# A nanobody interface with a putative Se/S carrier protein

The target was the putative Se/S carrier protein-like domain-containing protein from Bacillota.

Target sequence: MDESNIEKQKDFYILFHNYTEGLKLEALLKQNKIKYVISPTPRKLSSFCGMSIKYQKKDEERIAVLVKEHDIKIEGFFGI

Starting nanobody, numbered sequentially along the chain: AVQLQASGGGFVQPGGSLRLSCAASGFVFDYNIMGWFRQAPGKEREFVSYITPARGNTYYADSVKGRFTISRDNSKNTVYLQMNSLRAEDTATYYCAKAHAIDDLRRPEWYDYWGQGTQVTVSS

Predicted complex (target, then binder):
């Protein structure tokens, strides 16, 4: 249970540059039927916004492609 | 498939400079943390530097601060390590690595993909 547990305990967040970019991202995720939660930004992560988007790891590359295609300004994808 | 190709190593005299490159493919490079580690024979792999995505914030091991500079170019999917004022103790194989977890990024356990490494040898 030891080596696999390191990754199983992580939650994954998208930190956006500002609320406008966050709204664009949320709309995009809804349009593409990607599961997400609006979440307070965890204290360990730096952000301009106190809110972030929590997502499932399996969707990360799909979301990254969409973010790049639509030029949405994010800080990145972070697990904690 | 994720690939990280490190290059730019070589032989250099003490006080000299080298620039390492790490070309990335197989993922959207722009949004990932990139790091450099090094390993000398008989020693554990040692943290050198990492750089965050978007804002490009940089972090360095104390032993290289002021001498090494990490940078990234998202248009070329490449991370760099500029090494100045090289010393004999900088001799090692240098590895680039990719992470997207933010827990103690000075530890290699948080990096999920690694390059093959490039040798840096500093000798008179």
């Amino acid at each position: 249970m030891d080596e696999s547990n390191i990754e199983k305990q992580k939650d994954f967040y998208i930190l956006f540059h500002n609320y406008t970019e966050g709204l664009k991202l949320e709309a995009l995720l809804k349009q593409n039927k990607i599961k997400y939660v609006i979440s307070p930004t965890p204290r360990k992560l730096s952000s301009f916004c106190g809110m972030s988007i929590k997502y499932q790891k399996k969707d990360e590359e799909r979301i990254a492609v969409l973010v790049k295609e639509h030029d949405i300004k994010i800080e990145g994808f972070f697990g904690i | 498939a994720v690939q990280l190709q490190a290059s730019g190593g070589g032989f250099v005299q003490p006080g000299g400079s080298l620039r390492l490159s790490c070309a990335a493919s197989g993922f959207v490079f722009d949004y990932n943390i990139m790091g450099w580690f090094r390993q000398a024979p008989g020693k554990e792999r040692e943290f050198v530097s990492y750089i965050t995505p978007a804002r490009g914030n940089t972090y360095y091991a104390d032993s290289v601060k002021g001498r090494f500079t990490i940078s990234r170019d998202n248009s070329k999917n490449t991370v760099y390590l500029q090494m100045n004022s090289l010393r004999a103790e900088d001799t090692a194989t240098y590895y680039c690595a990719k992470a997207h977890a933010i827990d103690d990024l000075r530890r290699p356990e948080w990096y999920d993909y690694w390059g093959q490494g490039t040798q840096v040898t500093v000798s008179s």

Every structure and outcome here came from a model's prediction, not from an experiment.

## CDR3 and CDR1 near the target's charged residues

The first variant carried Ala101→Gly in CDR3, and it was predicted to perform on a par with the starting design. Alanine had rested against the target's Lys10, whereas glycine only grazed the target's Gly79. The methyl group seemed dispensable in this setting, and the starting design remained the incumbent, the best so far.

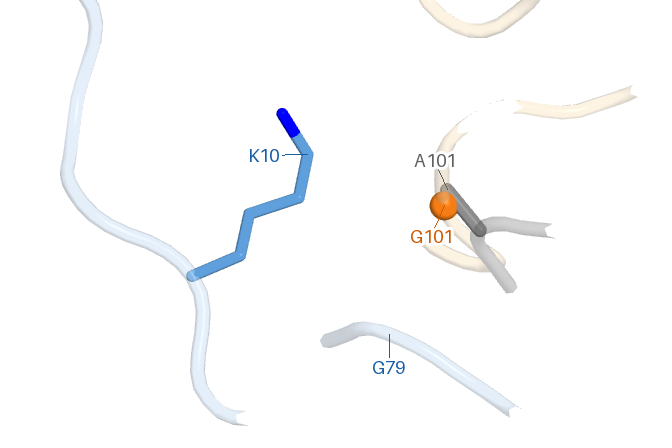
Ala101→Gly near target Lys10 and Gly79, with the old side chain in gray, the new one in orange and the target's residues in blue. Dashes in these pictures mark polar contacts in a single prediction; the text goes by what most predictions agree on, which may be fewer bonds.

Asp112→Glu, also in CDR3, made the modelled binder stickier toward the target. Aspartate had made no lasting contact, but glutamate, longer by a methylene, formed a salt bridge with target Lys57, despite the like charge of target Glu60 nearby. Elsewhere, binder Lys98 paired with that Glu60, and binder Tyr31 gained a backbone hydrogen bond with target Phe77 while leaving target Ala64. This variant became the incumbent.

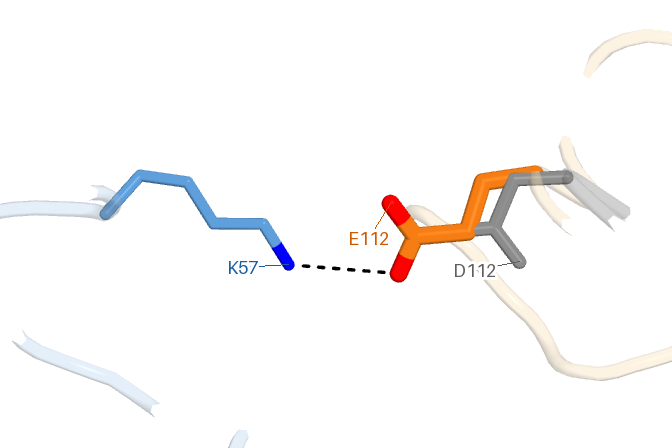
Asp112→Glu with target Lys57.

Asn32→Gly in CDR1 came out as a loss for predicted binding. Asparagine had only brushed target Glu60 and Phe77, and glycine held no stable contact. Next door, binder Tyr31 regained target Ala64 but lost its backbone bond with Phe77, so glycine's flexibility may have loosened the loop.

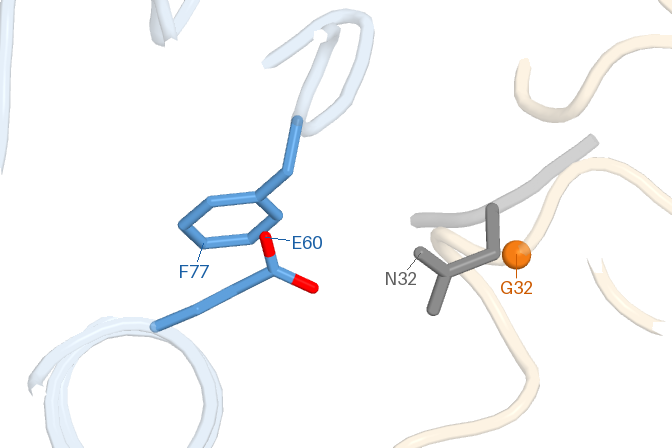
Asn32→Gly with target Glu60 and Phe77.

When Ala101→Gly was tried alongside Glu112, the computed interaction with the target was preserved. Contact with target Lys10 again gave way to a faint touch on target Gly79. With nothing gained, the incumbent kept its alanine.

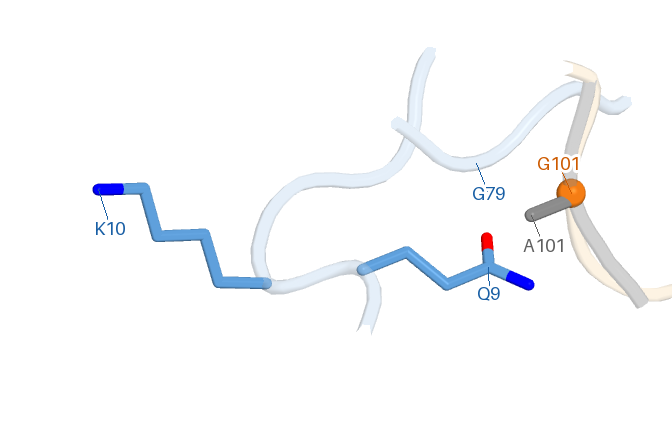
Ala101→Gly with target Gln9, Lys10 and Gly79.

## CDR2 and the target's strand

Once Pro53→Met was in the sequence, expected affinity was far lower. Proline had sat against target Phe78, while methionine lay against target Glu75 and Gly76. The binder also lost Tyr31's backbone bond, Lys98's salt bridge and His100's contact with target Lys10. A long, flexible side chain in place of a rigid ring probably disturbed how all the loops were seated.

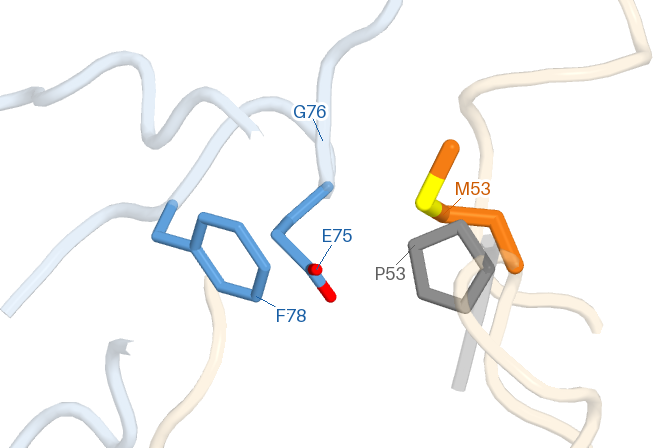
Pro53→Met with target Glu75, Gly76 and Phe78.

The Ala54→His form was predicted to perform worse than the incumbent. Alanine had simply leaned on target Glu75; histidine both touched and hydrogen-bonded to target His17 and Glu75, and binder Trp110 picked up target Lys8. However, binder Pro53 came away from target Phe78. That nonpolar contact may have been worth more than the new hydrogen bonds, which must compete with water.

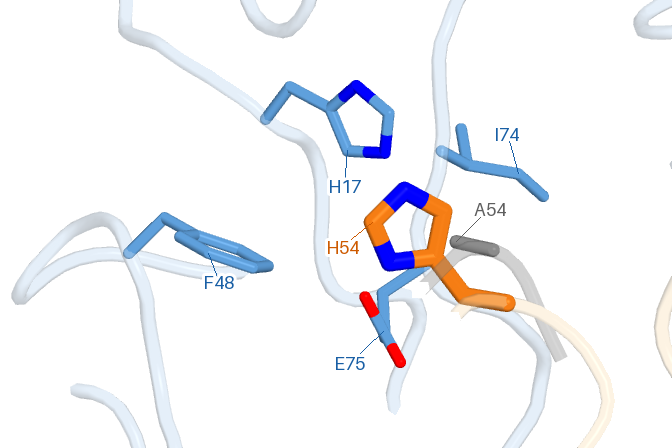
Ala54→His with target His17, Phe48, Ile74 and Glu75.

Arg55→Asn left the binder less sticky in the model. Arginine had lain against target Phe48 and Glu75, forming a salt bridge with the latter. Asparagine scarcely reached Phe48, which suggested that length, positive charge or both mattered here.

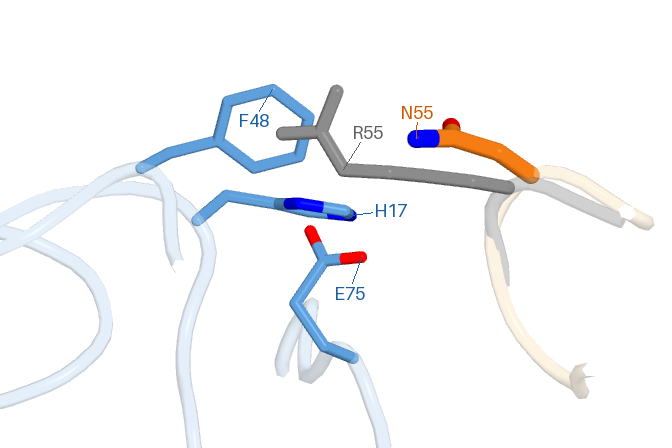
Arg55→Asn with target His17, Phe48 and Glu75.

Pro53→Ala amounted to a predicted loss for binding. The contact with target Phe78 gave way to a glancing one with target Glu75, and the binder shifted position. Its Ile33 also left Phe78, its Lys98 lost the salt bridge, and its Tyr31 traded the backbone bond for contact with target Ala64. Since both a small and a large replacement fared poorly, proline's ring itself probably mattered. None of these CDR2 replacements was carried forward.

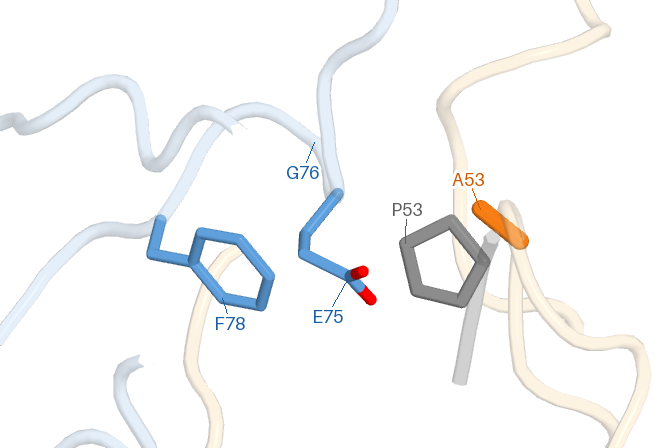
Pro53→Ala with target Glu75, Gly76 and Phe78.

## CDR1 and CDR3 across helix and strand

In the Asn32→Phe variant, the modelled interaction was strengthened. Where asparagine had skimmed target Glu60 and Phe77, phenylalanine settled against both, and binder Tyr31 recovered target Ala64. The ring plausibly filled space between helix and strand that asparagine and glycine left open. This variant, with Phe32 and Glu112, became the incumbent.

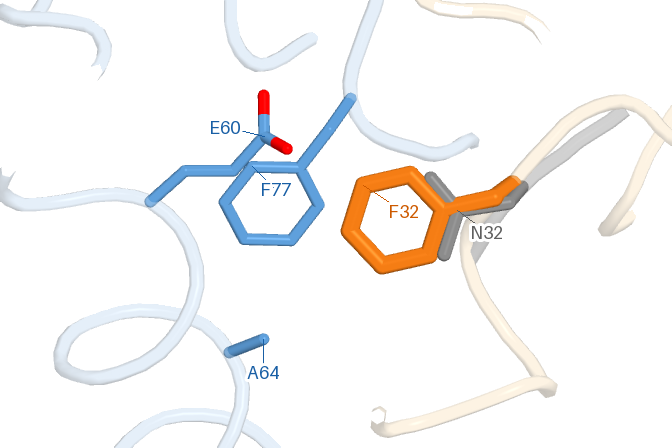
Asn32→Phe with target Glu60, Ala64 and Phe77.

With Ile102→Glu in CDR3, predicted affinity was lower. Both residues made a backbone hydrogen bond with target Gly79 and touched target Leu45, but glutamate lay against target Phe78 instead of Ile80. The likely cost was putting a charge among greasy side chains, and isoleucine stayed.

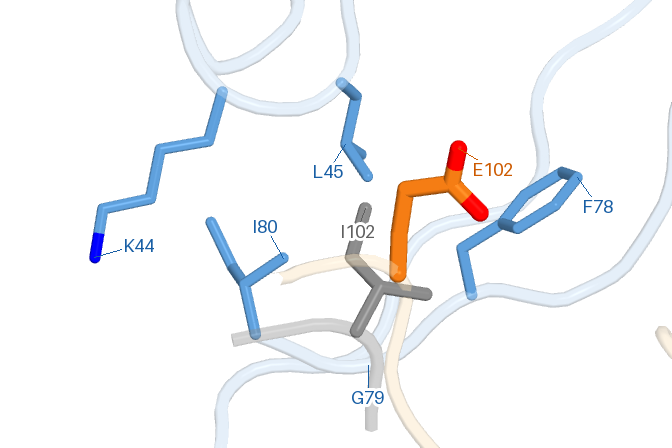
Ile102→Glu with target Lys44, Leu45, Phe78, Gly79 and Ile80.

Back in CDR1, the Asp30→Gln form performed about as well as the incumbent in the prediction. Aspartate's salt bridge with target Lys68 dwindled to a light touch. Salt bridges often yield little net benefit when water can solvate both partners, which may have applied here. The incumbent was unchanged.

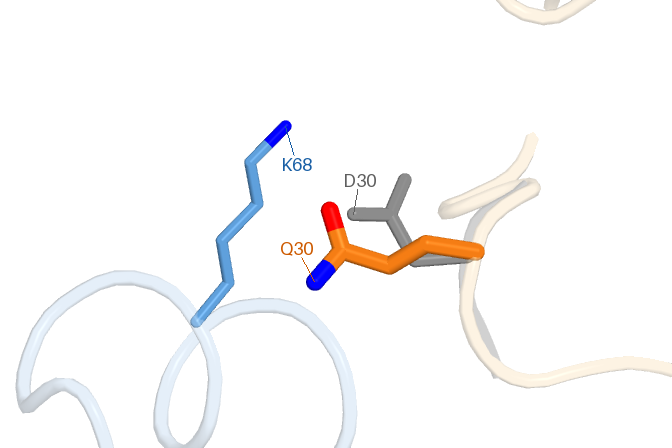
Asp30→Gln with target Lys68.

Tyr31→Arg was predicted to render the binder far less sticky. Tyrosine had nestled among the target's Ala64, Val67, Lys68, Ile74 and Phe77, with a backbone bond to the last. The arginine variant could not be placed reliably on the target, so its contacts were unknown. A positive charge presumably suited this largely nonpolar patch poorly, and tyrosine was retained.

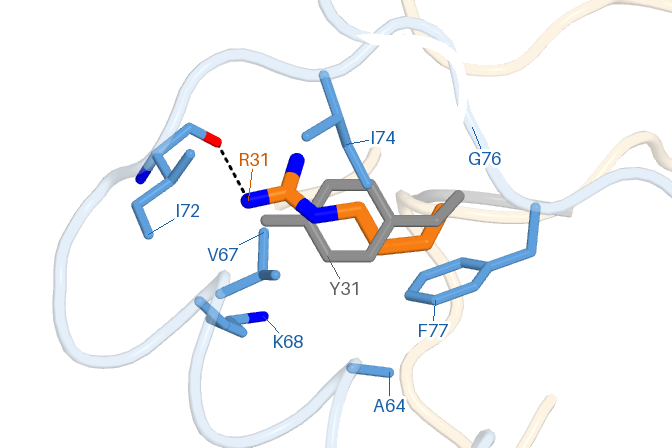
Tyr31→Arg with target Ala64, Val67, Lys68, Ile74 and Phe77 among the residues drawn.

Glu112→Asp, in CDR3, registered as a loss for computed binding. The shorter side chain gave up the salt bridge with target Lys57 and found no steady partner. Because the charge was the same, this pointed to reach as glutamate's advantage, and Glu112 stayed.

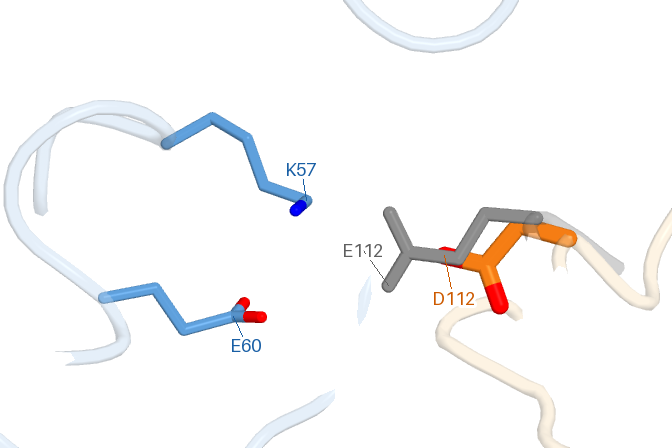
Glu112→Asp with target Lys57 and Glu60.

## CDR3 beside the target's Phe12 and Gly79

In the His100→Phe variant, the predicted interaction was greatly strengthened. In the incumbent, histidine had only grazed the target's Lys10, Phe12, Lys57 and Gly79. Phenylalanine pressed against Phe12 and made a backbone hydrogen bond with Gly79, although binder Asp103 lost its salt bridge with target Lys44. The more hydrophobic ring probably helped seat the loop against the strand. Phe100 joined Phe32 and Glu112 in the incumbent.

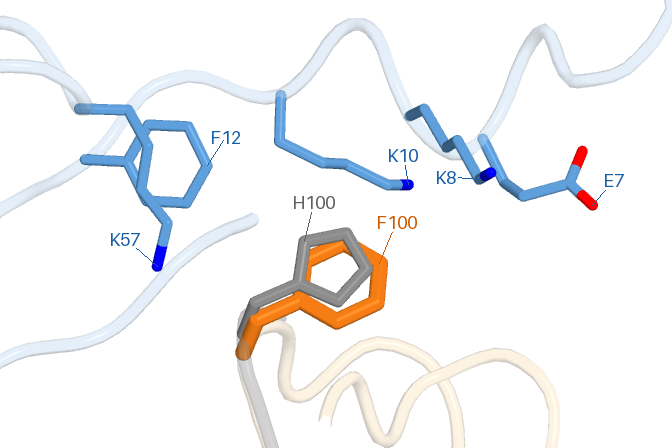
His100→Phe with target Glu7, Lys8, Lys10, Phe12 and Lys57.

Once Phe100→Asn was in place, expected affinity was far lower. Asparagine lost the backbone bond and merely brushed the target's Phe12, Lys57 and Gly79. Binder Ile102 left target Lys44, and binder Asp103 switched its salt bridge from target Lys10 to Lys44. Like histidine, asparagine seemed too polar to settle against Phe12, and it was not kept.

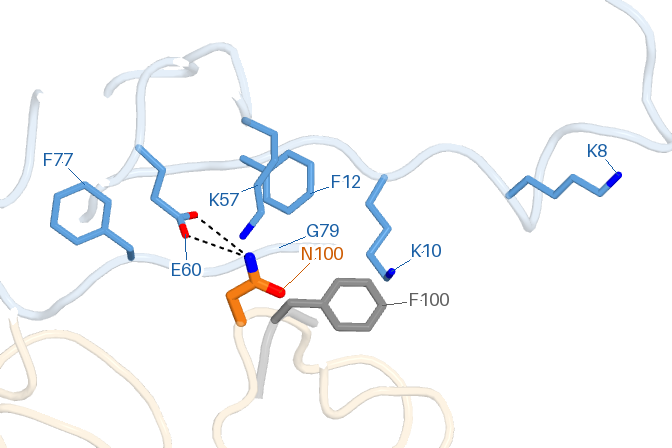
Phe100→Asn with target Lys10, Phe12, Lys57 and Gly79 among the residues drawn.

The Ala101→Gly form, now including Phe32 and Phe100, was predicted to perform worse than the incumbent. Alanine had rested on target Lys10 and Gly79, while glycine hardly met Gly79. Binder Phe100 gained contact with Lys10, and binder Asp103 moved from Lys10 to target Lys44. This replacement had been neutral earlier, so the methyl group may have mattered only once it also lay against Gly79. Alanine stayed.

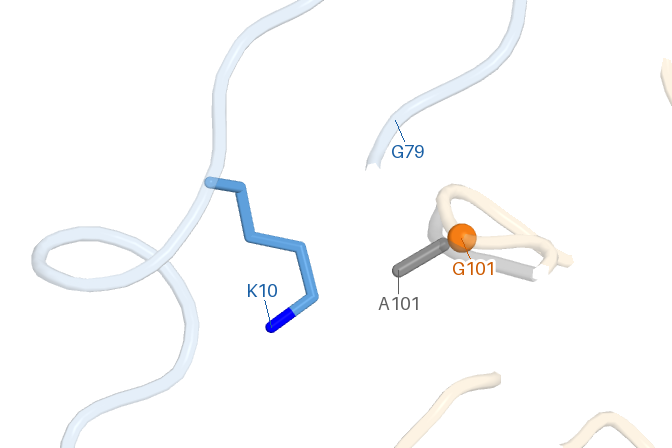
Ala101→Gly with target Lys10 and Gly79.

## The whole interface

The best design combined Asn32→Phe, His100→Phe and Asp112→Glu. It was predicted to bind far better than the start, with a confidently modelled interface.

Its sequence: AVQLQASGGGFVQPGGSLRLSCAASGFVFDYFIMGWFRQAPGKEREFVSYITPARGNTYYADSVKGRFTISRDNSKNTVYLQMNSLRAEDTATYYCAKAFAIDDLRRPEWYEYWGQGTQVTVSS

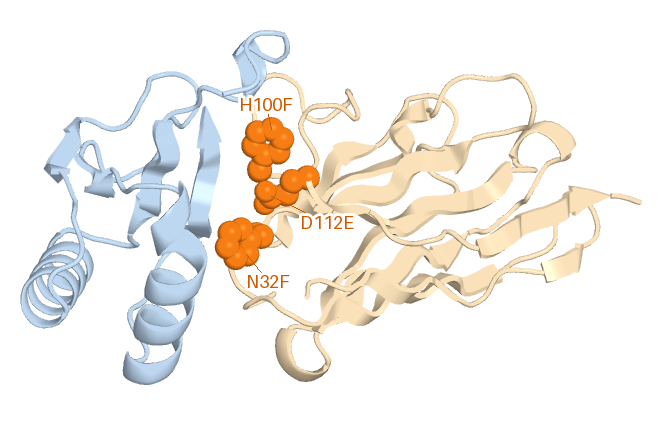
The final complex, with the target in pale blue, the binder in pale orange and the side chains that differ from the start as orange spheres.

The predictions favored a binder that made backbone hydrogen bonds to the target's strand, at Phe77 and Gly79, and surrounded them with nonpolar contacts. On the binder, that meant aromatic rings at 31 and 32 between the target's helix and strand, phenylalanine at 100 against target Phe12, and a hydrophobic Ile102 beside target Leu45. Rigid Pro53 belonged against target Phe78, with small alanines at 54 and 101.

Among the binder's charged residues, the predictions favored a glutamate at 112, long enough to reach target Lys57, and an arginine at 55, though in the final model it kept only its contact with target Phe48. The charge at 30 appeared optional. They disfavored arginine at 31, glutamate at 102, polar residues at 100, histidine at 54, replacing Pro53, and glycine at 32 or, with the surrounding contacts in place, at 101.